# A nanobody against a Sinomonas PqqD family protein

Target, a PqqD family protein from Sinomonas (possibly one domain of it): MMPIWRRSGLVAEVLGDGGESVALLNLRANRPIVLKGSAMVIWSLVDGVRTDGDILAELRDEYGTEAPPDLEAQLAAFLGQLAEQGLVEAVPAETVEPEAAR

Starting nanobody: QVQLVETGGGLVQAGGSLRLSCVASGGTFSIYGLGWFRQAPGKERDFVAGIILSSNRTYYQDSVKGRFTISRDNAKNTVYLQMNSLKPEDTAVYYCKAVITRAEGPFELNVVWGRGTLVTVSS

Predicted starting complex, target first:
């Protein structure tokens, strides 16, 4: 079961220096987190619709043949770190009905 | 030198209401988040309610949902906490928190806290 990832609602967000970084702070926390590079790409893909498998697929398309062989493990670790900082949440996808059934 | 000042605390009987205010002032800054926290005697400071300004969404601790309402006045850099149906367990020092950027200095999110205002709910 691959969870859907969504951003926590309590996160203040601001883009830095022409969009090259994003500063994030959960209102419950006191120390901001700054994301750059591929971390920003992952953040952009956490949208409450994509599973970790969906995010992984997008990253593989982005990297092409240069994707690290342990990309899946790196993504899982990174999403876990963001969750520990209260920036993202994993939710089960089990309640999603097939679009064709409705 | 951004400062937050809370007002509106006091003594109230259970079932009563209070309205807390928090005014942000000092220097030039932009606000990205505002929240209320409380600390009861012998307890850690705990989240009560918050608002994220970009989305204008509000969030509440479960124990206060339906009783407390956070709101803000953009023109006055002010956040409010309307507290209704107060209970003795709501007794605490209430703190305002802001997440800001300053116009001067490095571009980064900063946390600012108020001094707190005491709310006492008697049975």
């Amino acid at each position: 079961m691959m969870p859907i990832w969504r951003r926590s609602g309590l996160v203040a967000e601001v883009l830095g220096d022409g969009g090259e970084s994003v500063a994030l702070l959960n209102l419950r926390a006191n120390r901001p987190i700054v994301l750059k590079g591929s971390a920003m790409v992952i953040w952009s893909l956490v949208d409450g619709v994509r599973t970790d498998g969906d995010i992984l697929a997008e990253l593989r398309d982005e990297y092409g043949t240069e994707a690290p062989p342990d990309l899946e493990a790196q993504l899982a670790a990174f999403l876990g770190q963001l969750a520990e900082q209260g920036l993202v949440e994993a939710v089960p996808a089990e309640t999603v009905e097939p679009e064709a059934a409705r | 030198q951004v400062q937050l000042v809370e007002t509106g605390g006091g003594l109230v009987q259970a079932g009563g209401s209070l309205r807390l205010s928090c005014v942000a002032s000092g220097g030039t800054f932009s606000i990205y988040g505002l929240g209320w926290f409380r600390q009861a005697p012998g307890k850690e400071r705990d989240f009560v309610a918050g608002i994220i300004l970009s989305s204008n969404r509000t969030y509440y601790q479960d124990s206060v949902k339906g009783r407390f309402t956070i709101s803000r006045d953009n023109a006055k850099n002010t956040v409010y906490l309307q507290m209704n149906s107060l209970k003795p367990e709501d007794t605490a020092v209430y703190y305002c928190k802001a997440v800001i950027t300053r116009a001067e200095g490095p571009f980064e999110l900063n946390v600012v806290w108020g001094r707190g205002t005491l709310v006492t709910v008697s049975s």

The site comprises two stretches of target strand, Val11 to Leu15 and Ala23 to Asn26, and the adjoining loops that carry Gly9, Leu10 and Leu27 to Asn30. The nanobody's CDR3 lies across the strands and reaches the Leu27 loop, while CDR2 meets the Gly9 loop. Numbering runs sequentially along each chain and follows no antibody scheme.

All structures and binding effects here are model predictions, so experiments might show something different. Each variant is built from, and compared with, the best design so far, called the working design.

## CDR3 against the target strands

The binder bearing L109P is predicted to stick to the target far worse than the starting design. Binder Leu109 rests against target Val14, Ala23, Leu24 and Leu25, a largely hydrophobic patch, whereas the proline variant has no reliable bound structure. Proline has less reach and restricts the backbone, so it may both uncover the patch and distort CDR3.

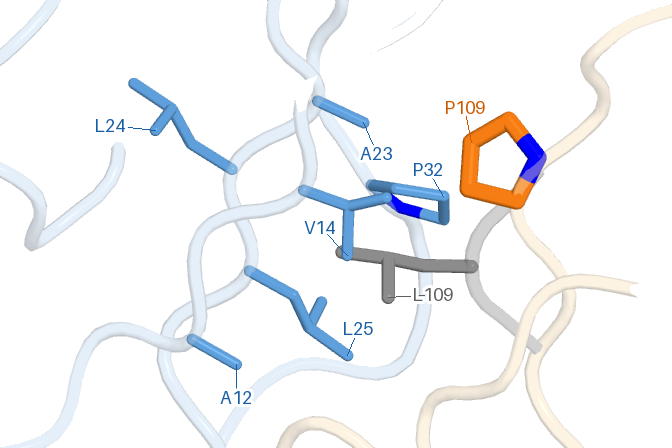
L109P near target Val14, Ala23, Leu24 and Leu25, with the old side chain gray, the new one orange and target residues blue. Dashes in these pictures mark polar contacts in a single prediction; some don't hold up in repeat predictions, and the text doesn't count them.

The computed effect of L109K on affinity is strongly detrimental. Again the binder cannot be placed with confidence. Lysine is long and flexible enough to reach the patch, but would bring a charge among nonpolar groups. Together, the two replacements suggest that leucine's hydrophobic fit matters, and Leu109 stays.

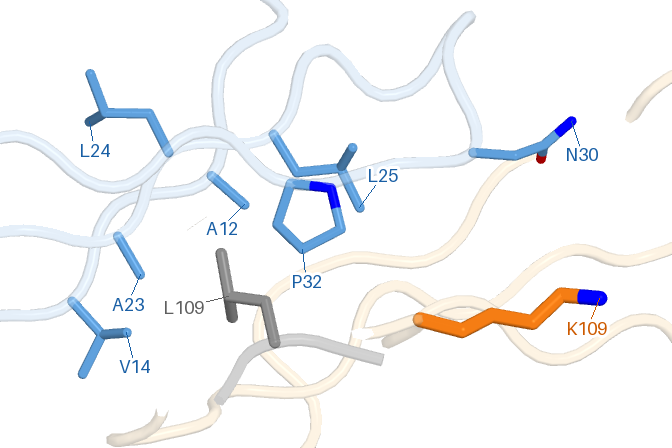
L109K laid onto the earlier design's pose, near target Val14, Ala23, Leu24 and Leu25.

V99I, within the binder's CDR3, is predicted to favor binding. Valine touches target Ala12 and Leu25; isoleucine keeps both and also reaches Leu27. The extra carbon probably fills hydrophobic space while preserving valine's branched shape. Ile99 enters the working design.

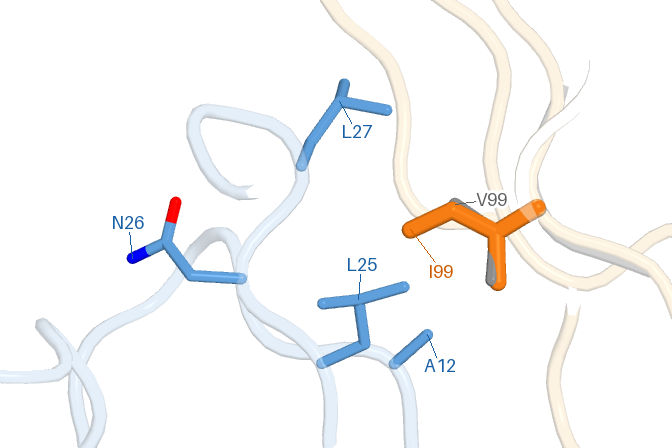
V99I beside target Ala12, Leu25 and Leu27.

## CDR2 and CDR1 facing the target loops

The modelled interface after G50K is plausibly far less stable. Binder Gly50, in CDR2, only grazes target Leu27, and with lysine there no dependable complex emerges. Glycine's lack of a side chain may be what leaves room for the target loop. The replacement is dropped.

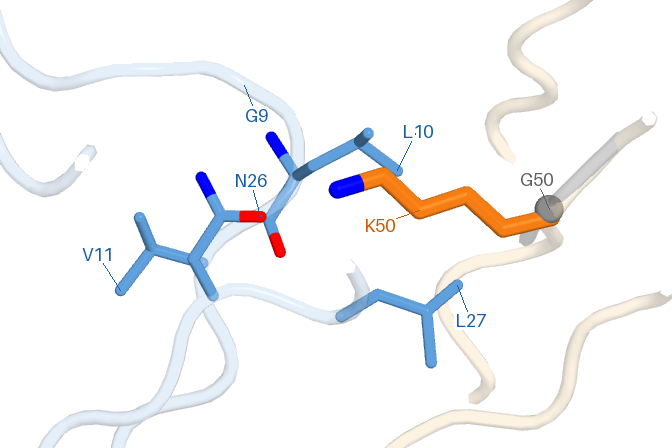
G50K laid onto the earlier design's pose, near target Leu10 and Leu27.

For S55K, the prediction is a probable improvement in binding. Binder Ser55, in CDR2, has no consistent partner on the target, while the longer lysine hydrogen-bonds to the backbone of target Ser8. Binder Ile52 also gains contact with target Ala12. Lysine's amino group is well suited to a backbone carbonyl in a loop, which may explain the gain. Lys55 is carried forward alongside Ile99.

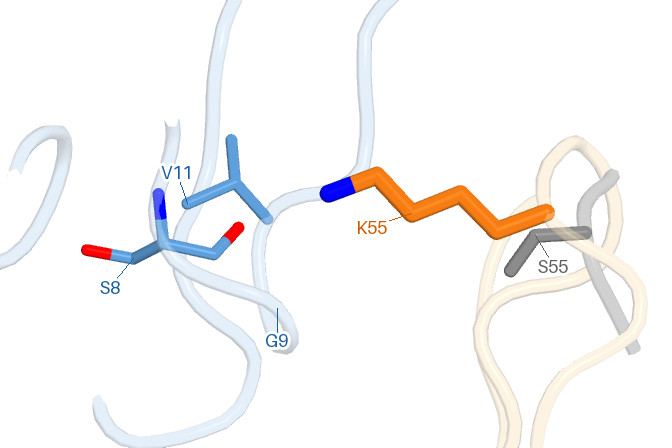
S55K beside target Ser8, Gly9 and Val11.

The binder bearing G35Y is expected to hold the target much more weakly than the working design. Like Gly50, this CDR1 glycine makes only glancing contact with target Leu27, and the variant has no convincing binding mode. A tyrosine ring likely crowds the leucine or the binder's own neighboring side chains. Gly35 stays.

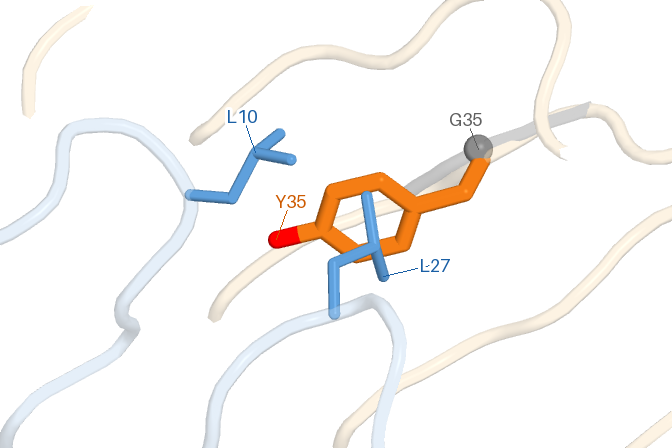
G35Y laid onto the earlier design's pose, near target Leu10 and Leu27.

## Around target Leu27 and Leu10

The predicted effect of I99W on affinity is detrimental. Tryptophan gives up isoleucine's contact with target Ala12, keeps Leu25 and Leu27, spreads over Asn26, Asn30, Arg31 and Pro32, and hydrogen-bonds to the Asn26 backbone.

Elsewhere, binder Tyr32 gains target Leu25, and binder Ile52 gains Leu27. Binder Lys55 trades its bond to target Ser8 for a salt bridge with Glu13, while framework Phe37 loses target Leu27 and Arg28. The large ring seems to shift the whole binder into a poorer fit despite the new contacts, so Ile99 is kept.

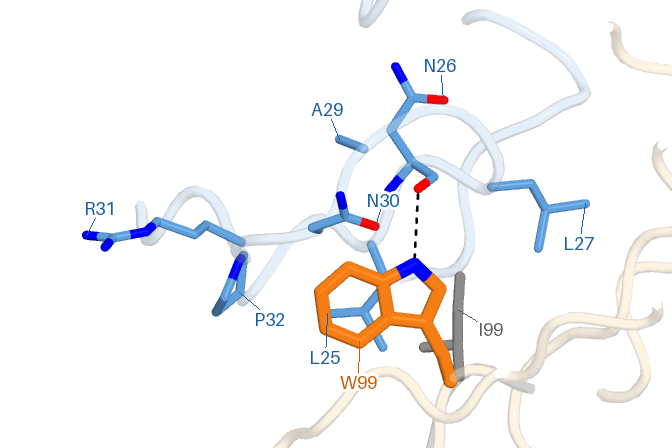
I99W among target Leu25, Asn26, Leu27, Asn30 and Pro32.

Y59R, in the binder's CDR2, has a neutral influence on predicted binding. Tyrosine lies against target Gly9 and Leu10 and hydrogen-bonds to the Gly9 backbone. Arginine retains only Leu10, and binder Phe37 loses touch with target Leu27. These losses apparently cost little, perhaps because arginine's aliphatic stem still covers the leucine. With nothing gained, Tyr59 stays.

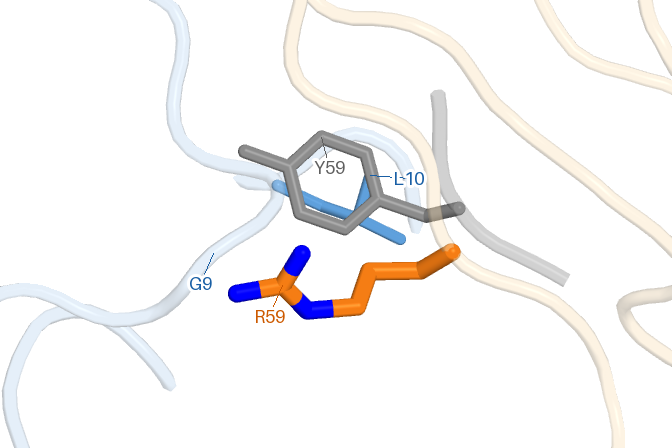
Y59R beside target Gly9 and Leu10.

After G50R, the computed interface is plausibly much less stable. Glycine's faint contact with target Leu27 gives way to a complex that cannot be modelled reliably. Arginine, like lysine, is both long and charged, so these two variants cannot separate crowding from the cost of burying a charge. It is not adopted.

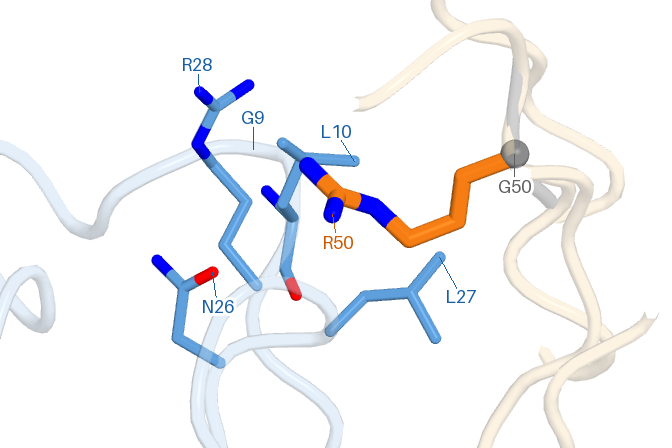
G50R laid onto the earlier design's pose, near target Leu10, Leu27 and Arg28.

K97Y is a probable and large impairment of predicted binding. Binder Lys97, at the base of CDR3, hydrogen-bonds to target Asn30 and to the backbone of Leu27 and Ala29, while also leaning on Leu27. The tyrosine variant yields no trustworthy placement. A rigid ring with one hydroxyl is unlikely to replace an amino group that serves several acceptors around a loop, and Lys97 remains.

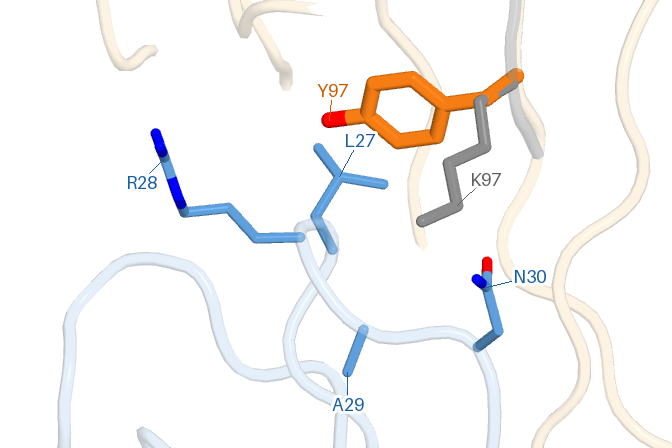
K97Y laid onto the earlier design's pose, beside the target loop from Leu27 to Asn30.

The binder bearing I52T is predicted to stick less well than the working design. In CDR2, isoleucine covers target Leu10, Val11 and Ala12, but the smaller, more polar threonine reaches only Leu10. Binder Phe37, Lys55 and Leu109 also lose their contacts with target Leu27, Ser8 and Leu25, respectively. Thinner hydrophobic cover here appears to loosen the wider interface, so Ile52 is retained.

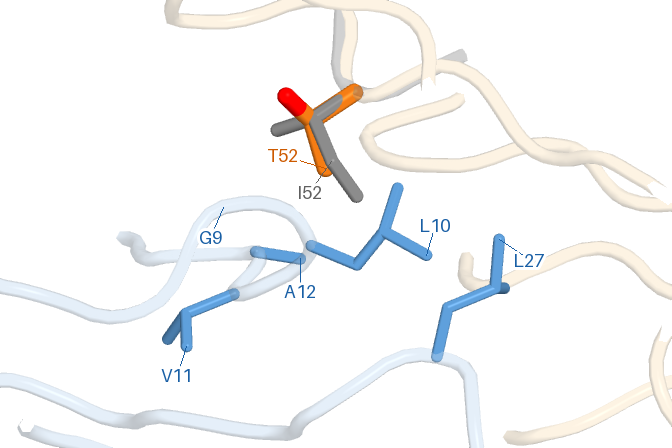
I52T beside target Leu10, Val11 and Ala12.

## Along the target from Gly9 to Gly16

The expected effect of F107I on affinity is beneficial. In the working design, this CDR3 phenylalanine touches target Val14 and Gly16. Isoleucine touches only Val14, and over in CDR2, binder Lys55 gains a hydrogen bond to the backbone of target Val11. The smaller side chain may let the binder settle better, though the contacts do not establish why. Ile107 joins Ile99 and Lys55 in the working design.

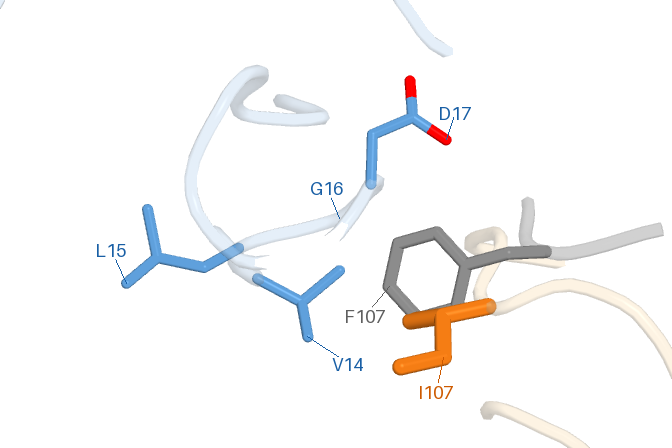
F107I near target Val14, Leu15 and Gly16.

I52M, in the binder's CDR2, is modelled as neutral for binding. Methionine preserves isoleucine's contacts with target Leu10, Val11 and Ala12 and extends to Leu27. Binder Arg57 gains a salt bridge with Glu99 in the target's tail, but binder Lys55 loses its bonds to target Ser8 and Val11. Gains and losses may cancel. Set beside threonine, methionine suggests that hydrophobic reach matters more here than exact shape. Ile52 stays.

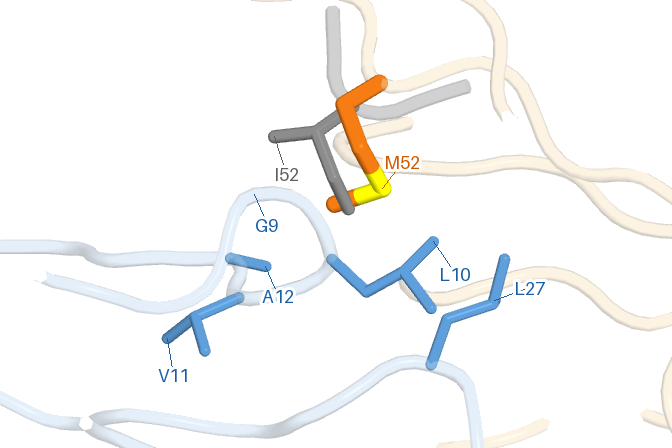
I52M beside target Leu10, Val11, Ala12 and Leu27.

The predicted interface after I99L is plausibly as stable as before. Leucine keeps target Leu25 and Leu27 but loses Ala12, while binder Lys55 picks up a hydrogen bond to the backbone of target Gly9. A medium aliphatic side chain that reaches both leucines seems sufficient, with Ala12 contact dispensable. The working design keeps Ile99.

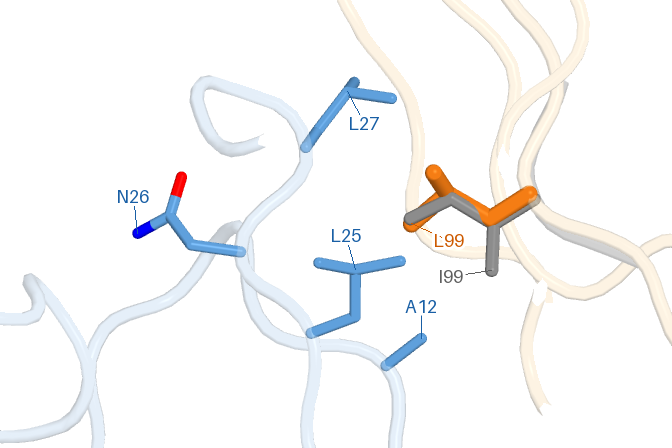
I99L beside target Ala12, Leu25 and Leu27.

For predicted binding, R57Y is probably a wash. Binder Arg57, in CDR2, just brushes target Gly9, whereas tyrosine settles against Gly9 and Leu10. Framework Phe47 gains contact with target Leu27, but binder Tyr59 loses Gly9. The new ring may mostly take over surface that its neighbor already covered, and it is not carried forward.

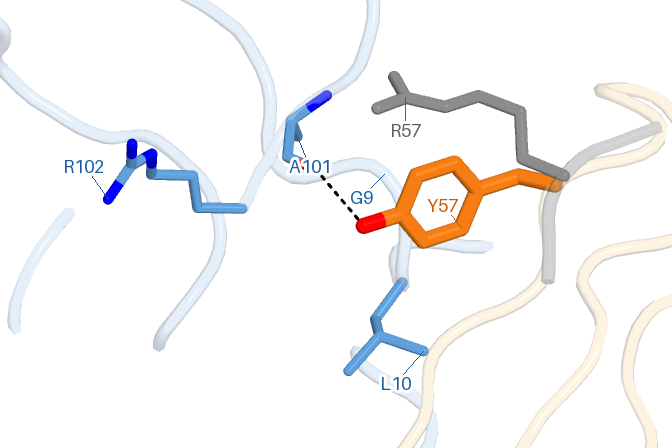
R57Y near target Gly9 and Leu10.

The binder bearing G50V is predicted to grip the target far more weakly than the working design. Gly50 here skims target Leu10 and Leu27, and the valine variant has no credible bound arrangement. Valine is modest in size and uncharged, so charge alone cannot account for the results at this position. Lack of room, or a backbone that needs glycine, would fit valine, lysine and arginine alike. Gly50 stays.

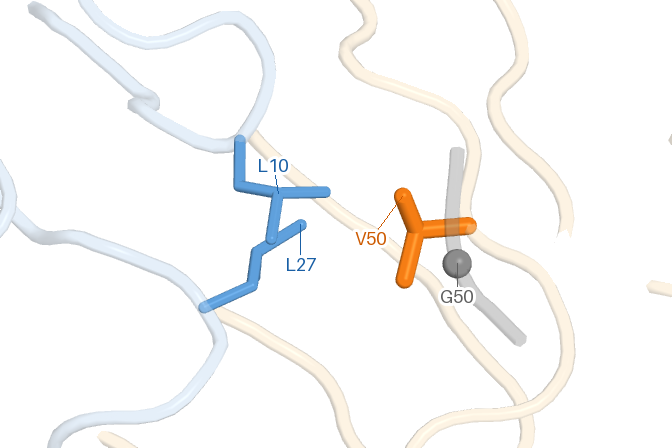
G50V laid onto the earlier design's pose, near target Leu10 and Leu27.

## What this target wants from a binder

The best design overall carries S55K, V99I and F107I. Its interface is modelled with confidence, and it is predicted to bind far better than the starting nanobody.

Final sequence: QVQLVETGGGLVQAGGSLRLSCVASGGTFSIYGLGWFRQAPGKERDFVAGIILSKNRTYYQDSVKGRFTISRDNAKNTVYLQMNSLKPEDTAVYYCKAIITRAEGPIELNVVWGRGTLVTVSS

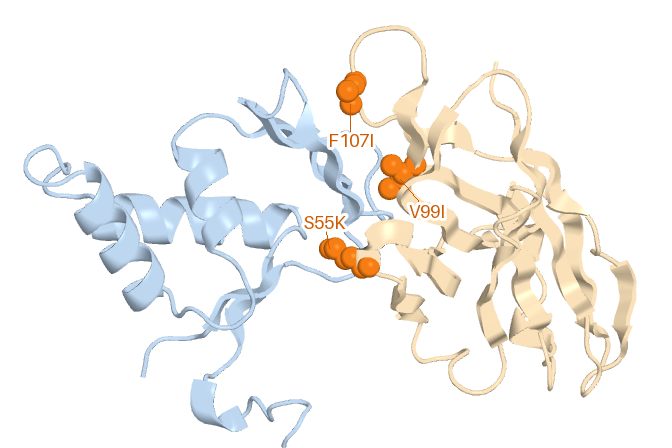
The final complex, with the target pale blue, the binder pale orange and side chains that differ from the start as orange spheres.

The predictions favor medium-sized hydrophobic side chains over the target strands. Binder position 109 suits leucine against target Val14 and Ala23 to Leu25. Position 99 suits isoleucine or leucine against target Leu25 and Leu27, and position 52 suits isoleucine or methionine across target Leu10 to Ala12. At binder 107, beside target Val14, isoleucine is preferred to phenylalanine.

At the target loops, they favor lysines that reach backbone oxygens: binder Lys97 at target Leu27 to Asn30, and binder Lys55 near target Ser8 and Val11. Binder positions 57 and 59 each tolerate arginine or tyrosine. Binder Tyr32, Phe37, Phe47 and Val111 also touch the target, but their preferences are untested.

The predictions argue against filling the space at binder Gly35 and Gly50, and against proline or lysine at 109, tyrosine at 97, threonine at 52 and tryptophan at 99. They appear to reward a close fit that leaves room for target Leu27, more than added bulk or extra contacts alone.